# Editing a nanobody against a Flavobacterium nuclear transport factor 2 family protein

The target was a nuclear transport factor 2 family protein from Flavobacterium.

Target sequence: MKKIALVFICCITLVLNAQEDKAIERDIKATITTFFEGLHTADTLKIQLVCSDDIIIQSVIKPQGENQFKRIVTSKEMFYELINAIPKDAEIEERLLDYKIQVDGGMAHVWTPYEFYMRNELVHTGVNSFQLFKSNKGWKIIYLLDTRHKIELQ

Starting nanobody, numbered sequentially along the chain: QVQLVESGGGLVQAGGSLRLSCAASGNIVPFYTMGWYRQTPGSQRELVATIRRSRGKDAGNTNYVDSVKGRFTISGDNAKNTVYLQMSSLKPEDTAVYYCNLKSDYDVLGIDIDYWGQGTQVTVSS

Here is the predicted structure of the unmutated complex.
């Protein structure tokens, strides 16, 4: 009786922990989804809801004809200004191919391979590296670093 | 959204001059390239000249197709978001529809977005 009751209590706690982890990952995915919904509609107010005020935005590229990688640093003001300027008929869509999520308390990292489309034509591919922080107002993106690989034209 | 309005085309005799203008309006990003392309019926649009632009600044790198070097000059008026193509020593083979282009540099997103004017006819008679 005592050993059976202990095993039952352990199984209940394992199930409850698994459900809490799924809820945390769902919330993190929802944060990322909101970010891209804002990008796809050029809605910087929506993007700002899920970004920290001091978000860091950078990219790693290999410029055409060069042997070295280059790091681009973009201020949040420039990032929002450029998004606001995207015409609606550009029909941009970043399609995420996967989510690899790591969580430790109030910190999360999300690795998202992606394809970037304009008017249903593939423009480039890459990976997003998101760092997130759990604030009193929910998960916020505090650092976005991406890579870009241009499509080779024949 | 960006709109481009060309002007200054027309009929001119060989050896003459014309000045094309292209005024840009709308949400112009901080870094962009403006330029002129031309097209004759049955051909692809050909680059003529480009100028790199920054909001609030004039000077930028220029580029020309070989066939117009020394005859055409591209320049900008930052205050009016306007570029000009000064065409001199015009030849019958310069006859074409000339199109203004603005290429927005969204390097943050890894894309460029092209905007095109409606075109202005240049006809050079012999």
């Amino acid at each position: 009786m005592k050993k059976i009751a202990l095993v039952f209590i352990c199984c209940i706690t394992l199930v409850l922990n698994a459900q809490e982890d799924k809820a945390i990952e769902r919330d993190i995915k929802a944060t990322i989804t909101t970010f891209f919904e804002g990008l796809h509609t050029a809605d910087t107010l929506k993007i700002q809801l899920v970004c920290s005020d001091d978000i860091i935005i950078q990219s790693v590229i290999k410029p055409q004809g060069e042997n070295q990688f280059k790091r681009i640093v973009t201020s949040k003001e420039m990032f929002y200004e450029l998004i606001n300027a995207i015409p609606k008929d550009a029909e941009i869509e970043e399609r995420l191919l996967d989510y690899k999520i790591q969580v430790d308390g109030g910190m999360a990292h999300v690795w998202t391979p992606y394809e970037f489309y304009m008017r249903n034509e593939l423009v480039h591919t890459g990976v997003n590296s998101f760092q997130l922080f759990k604030s009193n107002k929910g998960w916020k993106i505090i650092y976005l670093l991406d890579t870009r690989h241009k499509i080779e034209l024949q | 959204q960006v709109q481009l309005v060309e002007s200054g085309g027309g009929l001119v005799q060989a050896g003459g001059s014309l000045r094309l203008s292209c005024a840009a309006s709308g949400n112009i990003v901080p870094f962009y390239t403006m330029g002129w392309y031309r097209q004759t019926p049955g051909s692809q649009r050909e680059l003529v000249a480009t100028i790199r632009r920054s909001r609030g600044k004039d000077a930028g790198n220029t580029n020309y197709v070989d066939s117009v070097k020394g005859r055409f000059t591209i320049s900008g008026d930052n205050a009016k978001n306007t570029v000009y193509l000064q065409m001199s020593s015009l030849k019958p083979e310069d006859t074409a529809v000339y199109y203004c282009n603005l290429k927005s540099d969204y390097d943050v997103l890894g894309i460029d977005i092209d905007y095109w004017g409606q075109g202005t006819q240049v006809t050079v008679s012999s």

All structures and effects of sequence changes described here were computed by structure prediction, and none was measured.

## Step 1

If Val29→Ile, Arg55→Met and Ile111→Met were made together, binding would probably be compromised. The variant had no reliable pose. In the starting binder, Val29 (CDR1) rested on target Leu82, Arg55 (CDR2) formed a salt bridge with target Glu81, and Ile111 (CDR3) lay against target Phe116 and Met118. Methionine cannot form that salt bridge, though no single edit could be blamed. The starting design remained the template, meaning the best design so far.

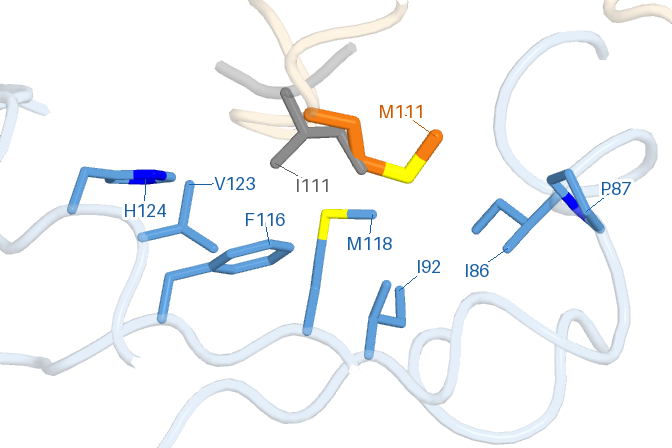
Binder Ile111→Met, old side chain gray and new orange, with target residues including Phe116 and Met118 in blue. Dashes in these pictures mark polar contacts in a single prediction; the discussion ignores those that don't recur across predictions.

## Step 2

Tyr106→Phe yielded a binder predicted to grip the target more firmly than the template. This CDR3 tyrosine had packed against target Leu82, Ala85 and Ile86 and hydrogen-bonded to the Ala85 backbone. Phenylalanine gave up the bond but kept the packing, suggesting that this greasy patch suited a wholly nonpolar ring. The edit entered the template.

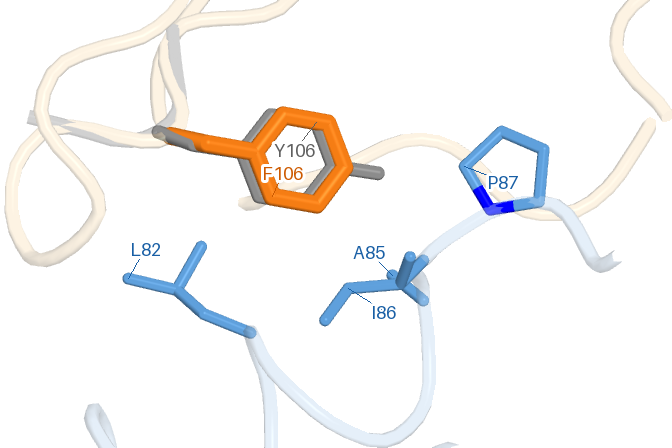
Binder Tyr106→Phe with target Leu82, Ala85, Ile86 and Pro87.

## Step 3

After Val108→Leu, Ile111→Leu and Tyr115→Leu, all in CDR3, the binder showed a large predicted loss in affinity. No dependable pose emerged. Val108 had sat against target Thr74, Phe79 and Leu82, Ile111 against Phe116 and Met118, and Tyr115 had grazed Pro87. All the replacements were hydrophobic, so shape may have mattered as well as greasiness. The edits were discarded.

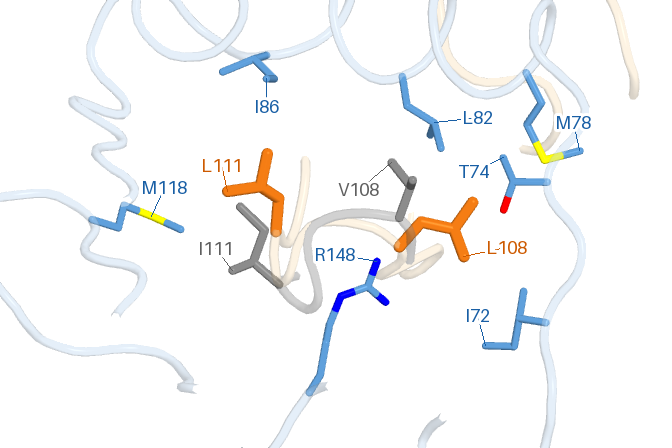
Binder Val108→Leu and Ile111→Leu with target Thr74, Leu82, Ile86 and Met118.

## Step 4

On this prediction, Asn27→Arg made binding about the same. The CDR1 arginine kept asparagine's contact with target Ala85 and added a hydrogen bond to the backbone of target Asn84. Such a bond may gain little when it competes with water and pins down a flexible side chain. The template kept Asn27.

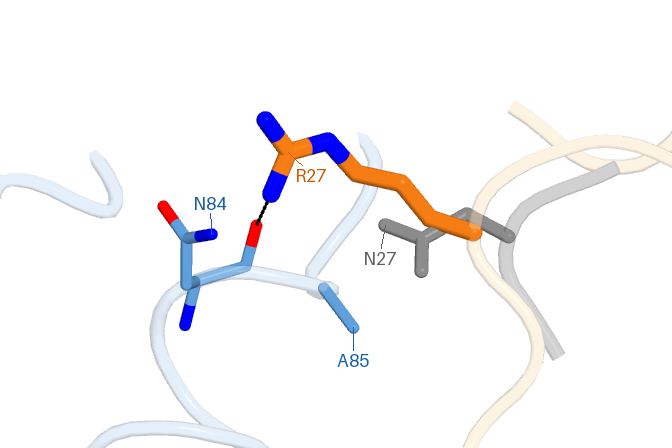
Binder Asn27→Arg with target Asn84 and Ala85.

## Step 5

With Pro30→Leu, the modelled association deteriorated sharply. Proline in CDR1 had touched both Met78 and Glu81 on a target helix, whereas leucine reached only Met78. Proline also restricts the backbone, so its removal may have loosened the loop. Pro30 stayed.

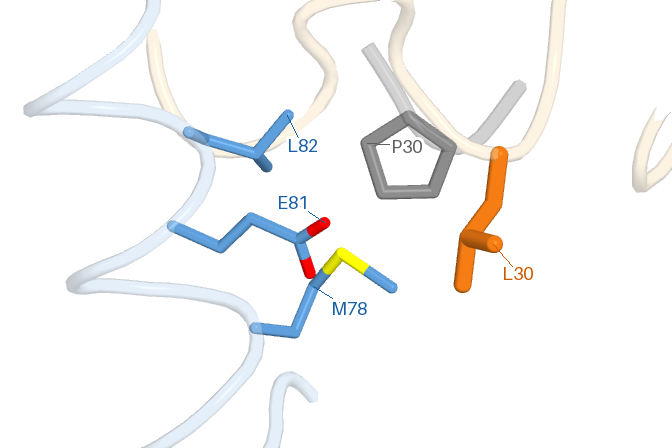
Binder Pro30→Leu with target Met78, Glu81 and Leu82.

## Step 6

If Pro30→Tyr, Arg55→Phe and Leu109→Asn were combined, binding would probably be severely compromised. The pose became uncertain. The edits removed the proline and the charged partner of target Glu81, and put a polar amide where CDR3's Leu109 had packed on target Ile86 while its backbone bonded to target His124. Any of these could have hurt, and none was kept.

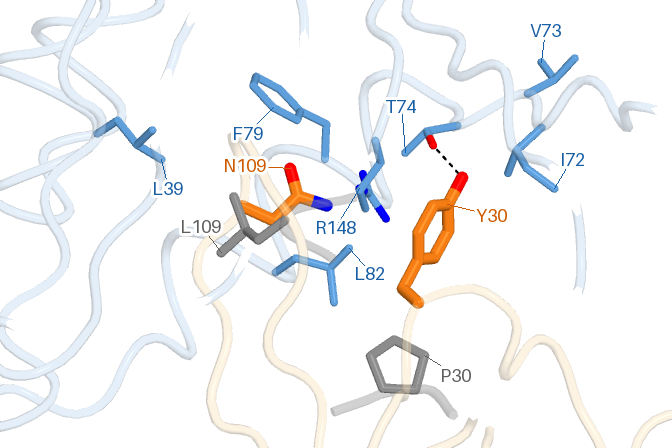
Binder Leu109→Asn and Pro30→Tyr with target Leu39, Thr74, Phe79 and Leu82.

## Step 7

Val29→Ile, Asp105→Phe and Ile113→Val yielded a binder expected to grip about as firmly as the template. Ile29 still met target Leu82, and Val113 in CDR3 still met target Pro87, so similar branched side chains seemed acceptable at both positions. Asp105 had only brushed Leu82, and phenylalanine there found no lasting contact. The template was unchanged.

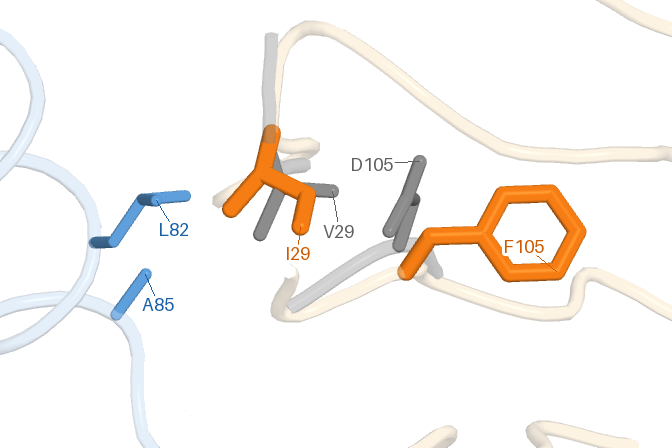
Binder Val29→Ile and Asp105→Phe with target Leu82 and Ala85.

## Step 8

After Phe106→Leu and Gly110→Ile, predicted affinity fell far below the template's. The variant could not be placed with confidence. It lacked the ring that had covered target Leu82, Ala85 and Ile86, and carried a bulky side chain where CDR3's glycine had skimmed target Val123, His124 and Arg148. Lost packing and crowding were both plausible causes. Both edits were dropped.

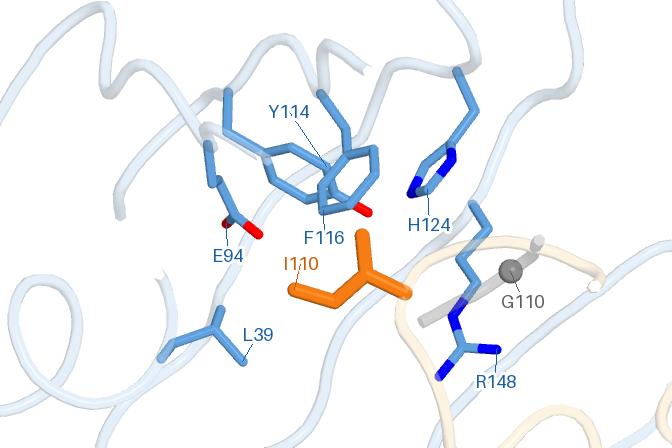
Binder Gly110→Ile with target Leu39, Phe116, His124 and Arg148.

## Step 9

On this prediction, Asp107→Tyr with Val108→Ala made binding stronger. Asp107 had held target Arg148 through a salt bridge and a backbone hydrogen bond. Tyrosine lost the bridge, kept the bond and spread across target Ile72, Thr74, Met78 and Leu82. Ala108 retained valine's contacts with Thr74 and Phe79, let go of Leu82, and bonded to Arg148 through its backbone.

Broad nonpolar packing may have outweighed the charge pair, with alanine leaving room for the ring, but neither edit was tested alone. Both joined the template.

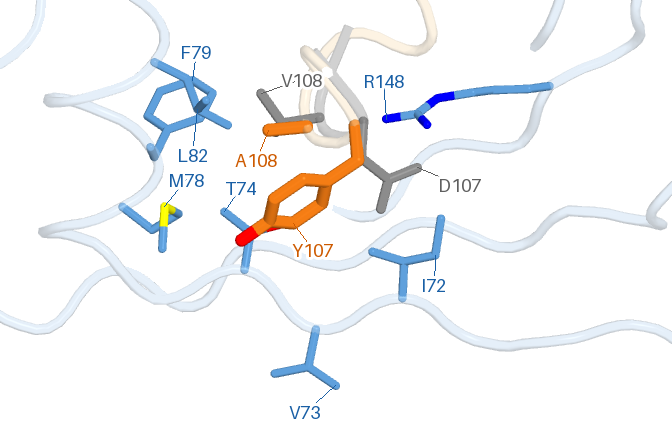
Binder Val108→Ala and Asp107→Tyr with target Ile72, Thr74, Met78, Phe79, Leu82 and Arg148.

## Step 10

With Thr33→Ile in CDR1 and Lys57→Ser in CDR2, the modelled association seemed to hold. Neither position touched the target consistently before or after. Binder Pro30 lost its contact with target Glu81, which suggested that this contact alone did not explain the proline's value. The template stayed as it was.

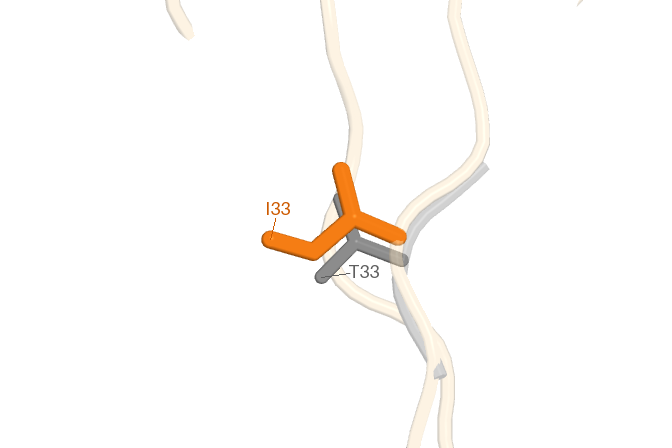
Binder Thr33→Ile, with no target residue near enough to be drawn.

## Step 11

If Gly110→Ala, Asp112→His and Tyr115→Arg were made in CDR3, binding would probably be badly compromised. No convincing pose was found. The original residues had made only glancing contacts: Gly110 with target Val123, His124 and Arg148, Asp112 with Met118, and Tyr115 with Pro87. These explained little, though the loop may have needed glycine's small size or backbone freedom. The edits were set aside.

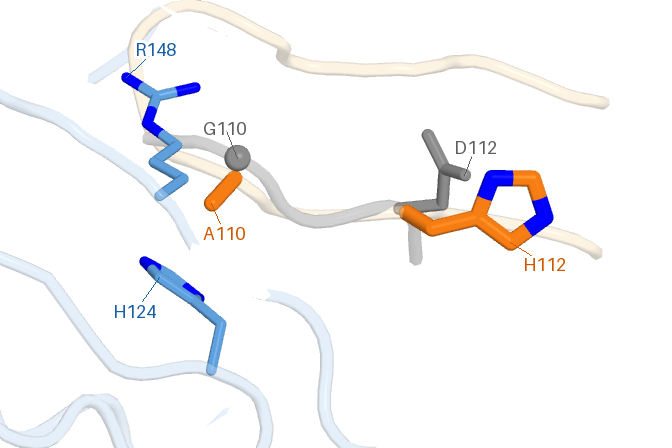
Binder Gly110→Ala and Asp112→His with target His124 and Arg148.

## Step 12

Asp112→Asn yielded a binder predicted to hold on about as firmly as the template. Both residues merely grazed target Met118, so the negative charge appeared dispensable. The template retained Asp112.

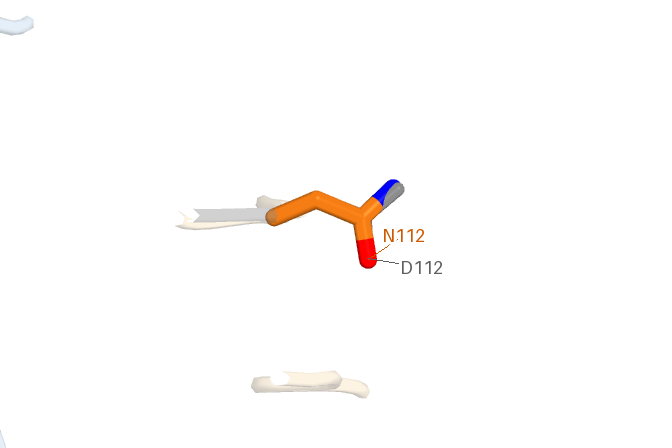
Binder Asp112→Asn, with no target residue within drawing range.

## Step 13

After Lys57→Ser, Ser104→Ala and Tyr115→Phe, the binder showed a predicted gain in affinity. Positions 57 and 104 (CDR3) had no stable target contact in either form. Phe115, however, settled against target Pro87, which tyrosine had only brushed. Aromatic rings pack well on proline, making this a plausible source of the gain, although it was not isolated. All three edits were carried forward.

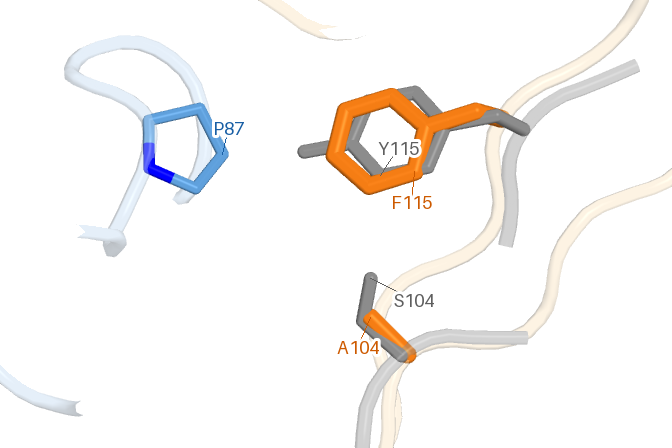
Binder Tyr115→Phe and Ser104→Ala with target Pro87.

## Step 14

On this prediction, Asp105→Val with Ile113→Lys made binding much weaker. The variant had no trustworthy pose. Asp105 had scarcely reached target Leu82, whereas Ile113 had packed against target Pro87 and Met118. A charge on that nonpolar surface was the likelier problem, since position 105 had earlier accepted phenylalanine. Neither edit was adopted.

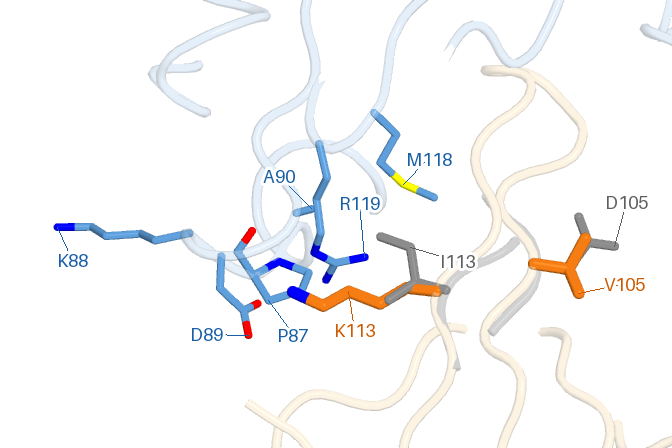
Binder Ile113→Lys and Asp105→Val, laid onto the earlier design's pose, with target Pro87, Asp89, Ala90 and Met118.

## Step 15

With Ile113→Arg, the modelled association worsened greatly. Arginine kept the contact with target Pro87, reached Ala90 and formed a salt bridge with Asp89, but left Met118. Binder Asn27 also gained a hydrogen bond to the target's Asn84 backbone. The new polar contacts apparently could not replace compact hydrophobic packing, a reading consistent with the valine and lysine variants. Ile113 stayed.

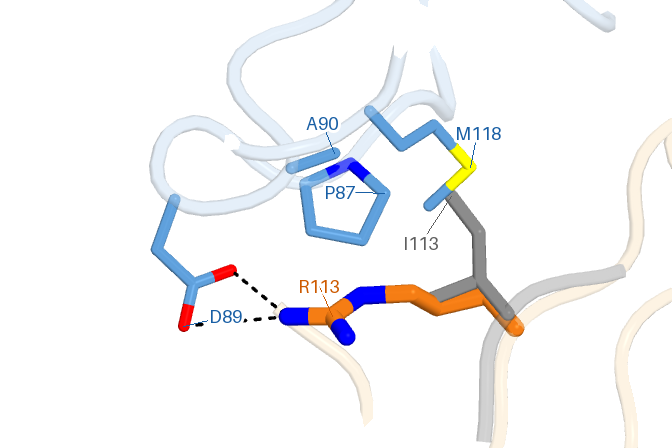
Binder Ile113→Arg with target Pro87, Asp89, Ala90 and Met118.

## Step 16

If Ile111→Ser were made, binding would probably be compromised. Isoleucine in this template packed on target Phe116 and Val123, while the small, polar serine only skimmed them and Met118. Its neighbours shifted too: binder Leu109 traded target Leu39 for Phe116, and binder Ala108 lost target Thr74. Ile111 thus seemed both to fill a hydrophobic patch and to position the loop, and it was retained.

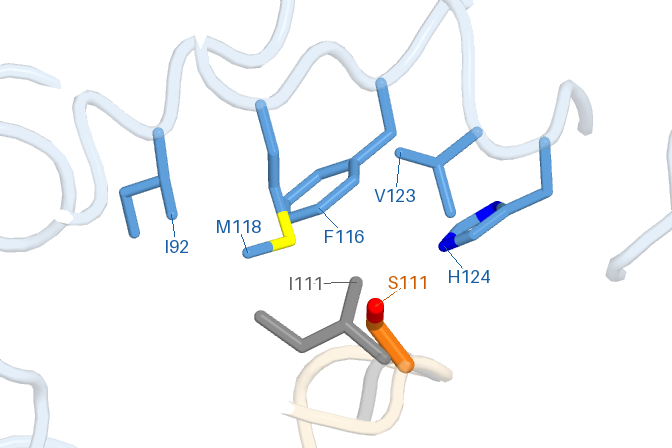
Binder Ile111→Ser with target Phe116, Met118 and Val123.

## Step 17

Asn27→Ile, Val29→Leu and Ile111→Gly yielded a binder expected to grip far less firmly. Its pose was unresolved. Glycine left no side chain to cover target Phe116 and Val123, echoing the serine result, but the CDR1 edits at the contacts with target Ala85 and Leu82 may also have contributed. The template was kept.

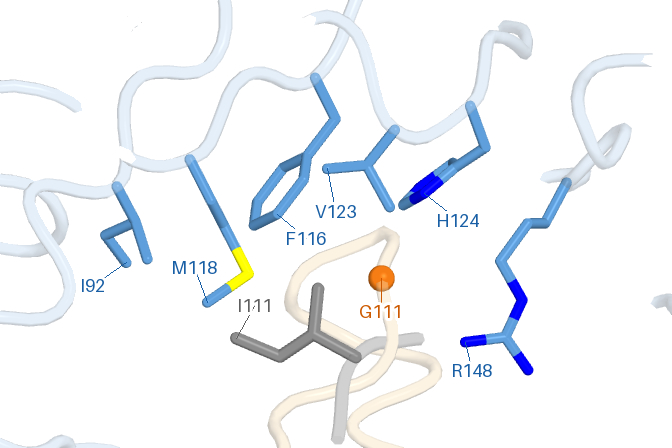
Binder Ile111→Gly with target Phe116, Met118, Val123 and His124.

## Step 18

After Arg55→Tyr, Phe106→Tyr and Leu109→Lys, the binder showed a steep predicted loss in affinity. No reliable pose remained. The edits removed the salt bridge to target Glu81, reversed step 2, and put a charge where Leu109 had nestled against target Leu39 and Ile86. Their shares could not be separated, and none was carried forward.

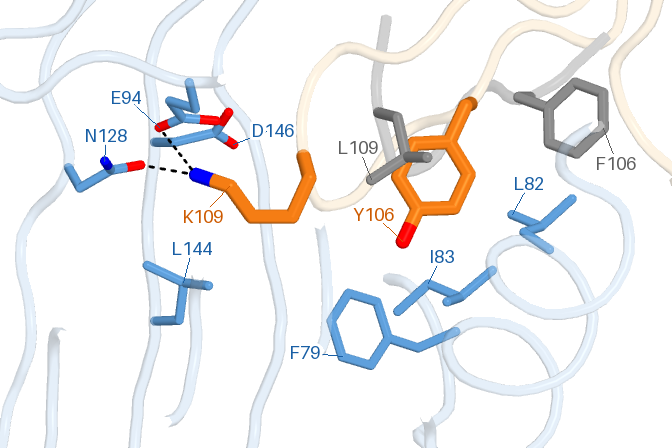
Binder Leu109→Lys and Phe106→Tyr with target Phe79, Leu82 and Ile83.

## What the target wanted from a binder

The best design came from step 13 and carried Lys57→Ser, Ser104→Ala, Tyr106→Phe, Asp107→Tyr, Val108→Ala and Tyr115→Phe. Its modelled interface was confident, and its predicted binding was far better than the starting nanobody's.

Final sequence: QVQLVESGGGLVQAGGSLRLSCAASGNIVPFYTMGWYRQTPGSQRELVATIRRSRGSDAGNTNYVDSVKGRFTISGDNAKNTVYLQMSSLKPEDTAVYYCNLKADFYALGIDIDFWGQGTQVTVSS

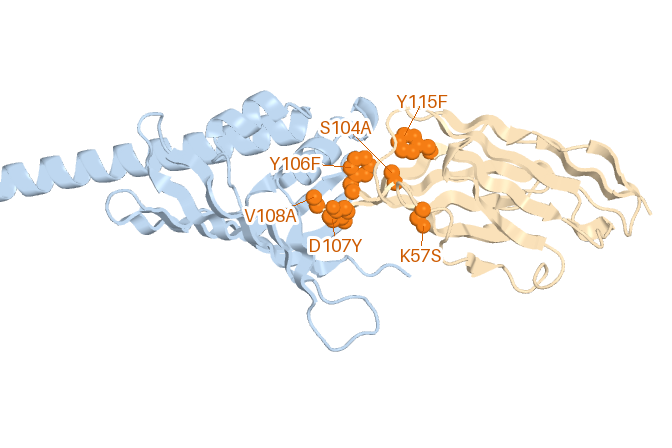
The final complex, with the target pale blue, the binder pale orange and the side chains that differ from the start as orange spheres.

The predictions favored a largely hydrophobic CDR3. Aromatic rings suited binder position 106 on target Leu82, Ala85 and Ile86, position 107 on Ile72, Thr74, Met78 and Leu82, and position 115 on Pro87, with a small alanine at 108. Branched nonpolar side chains suited position 109 on target Leu39 and Ile86, 111 on Phe116 and Val123, and 113 on Pro87 and Met118. The loop's backbone supplied hydrogen bonds to target Arg148, His124 and Lys150, the last from Gly110.

Outside CDR3, the predictions favored Pro30 and valine or isoleucine at 29 against the target helix, with Arg55 facing target Glu81. The evidence for Arg55, Leu109 and Gly110 came only from combined edits, so keeping them is the cautious choice. The clearest changes to avoid were replacing Pro30, putting a small polar residue at 111, and placing a positive charge at 113, even when it found a salt bridge.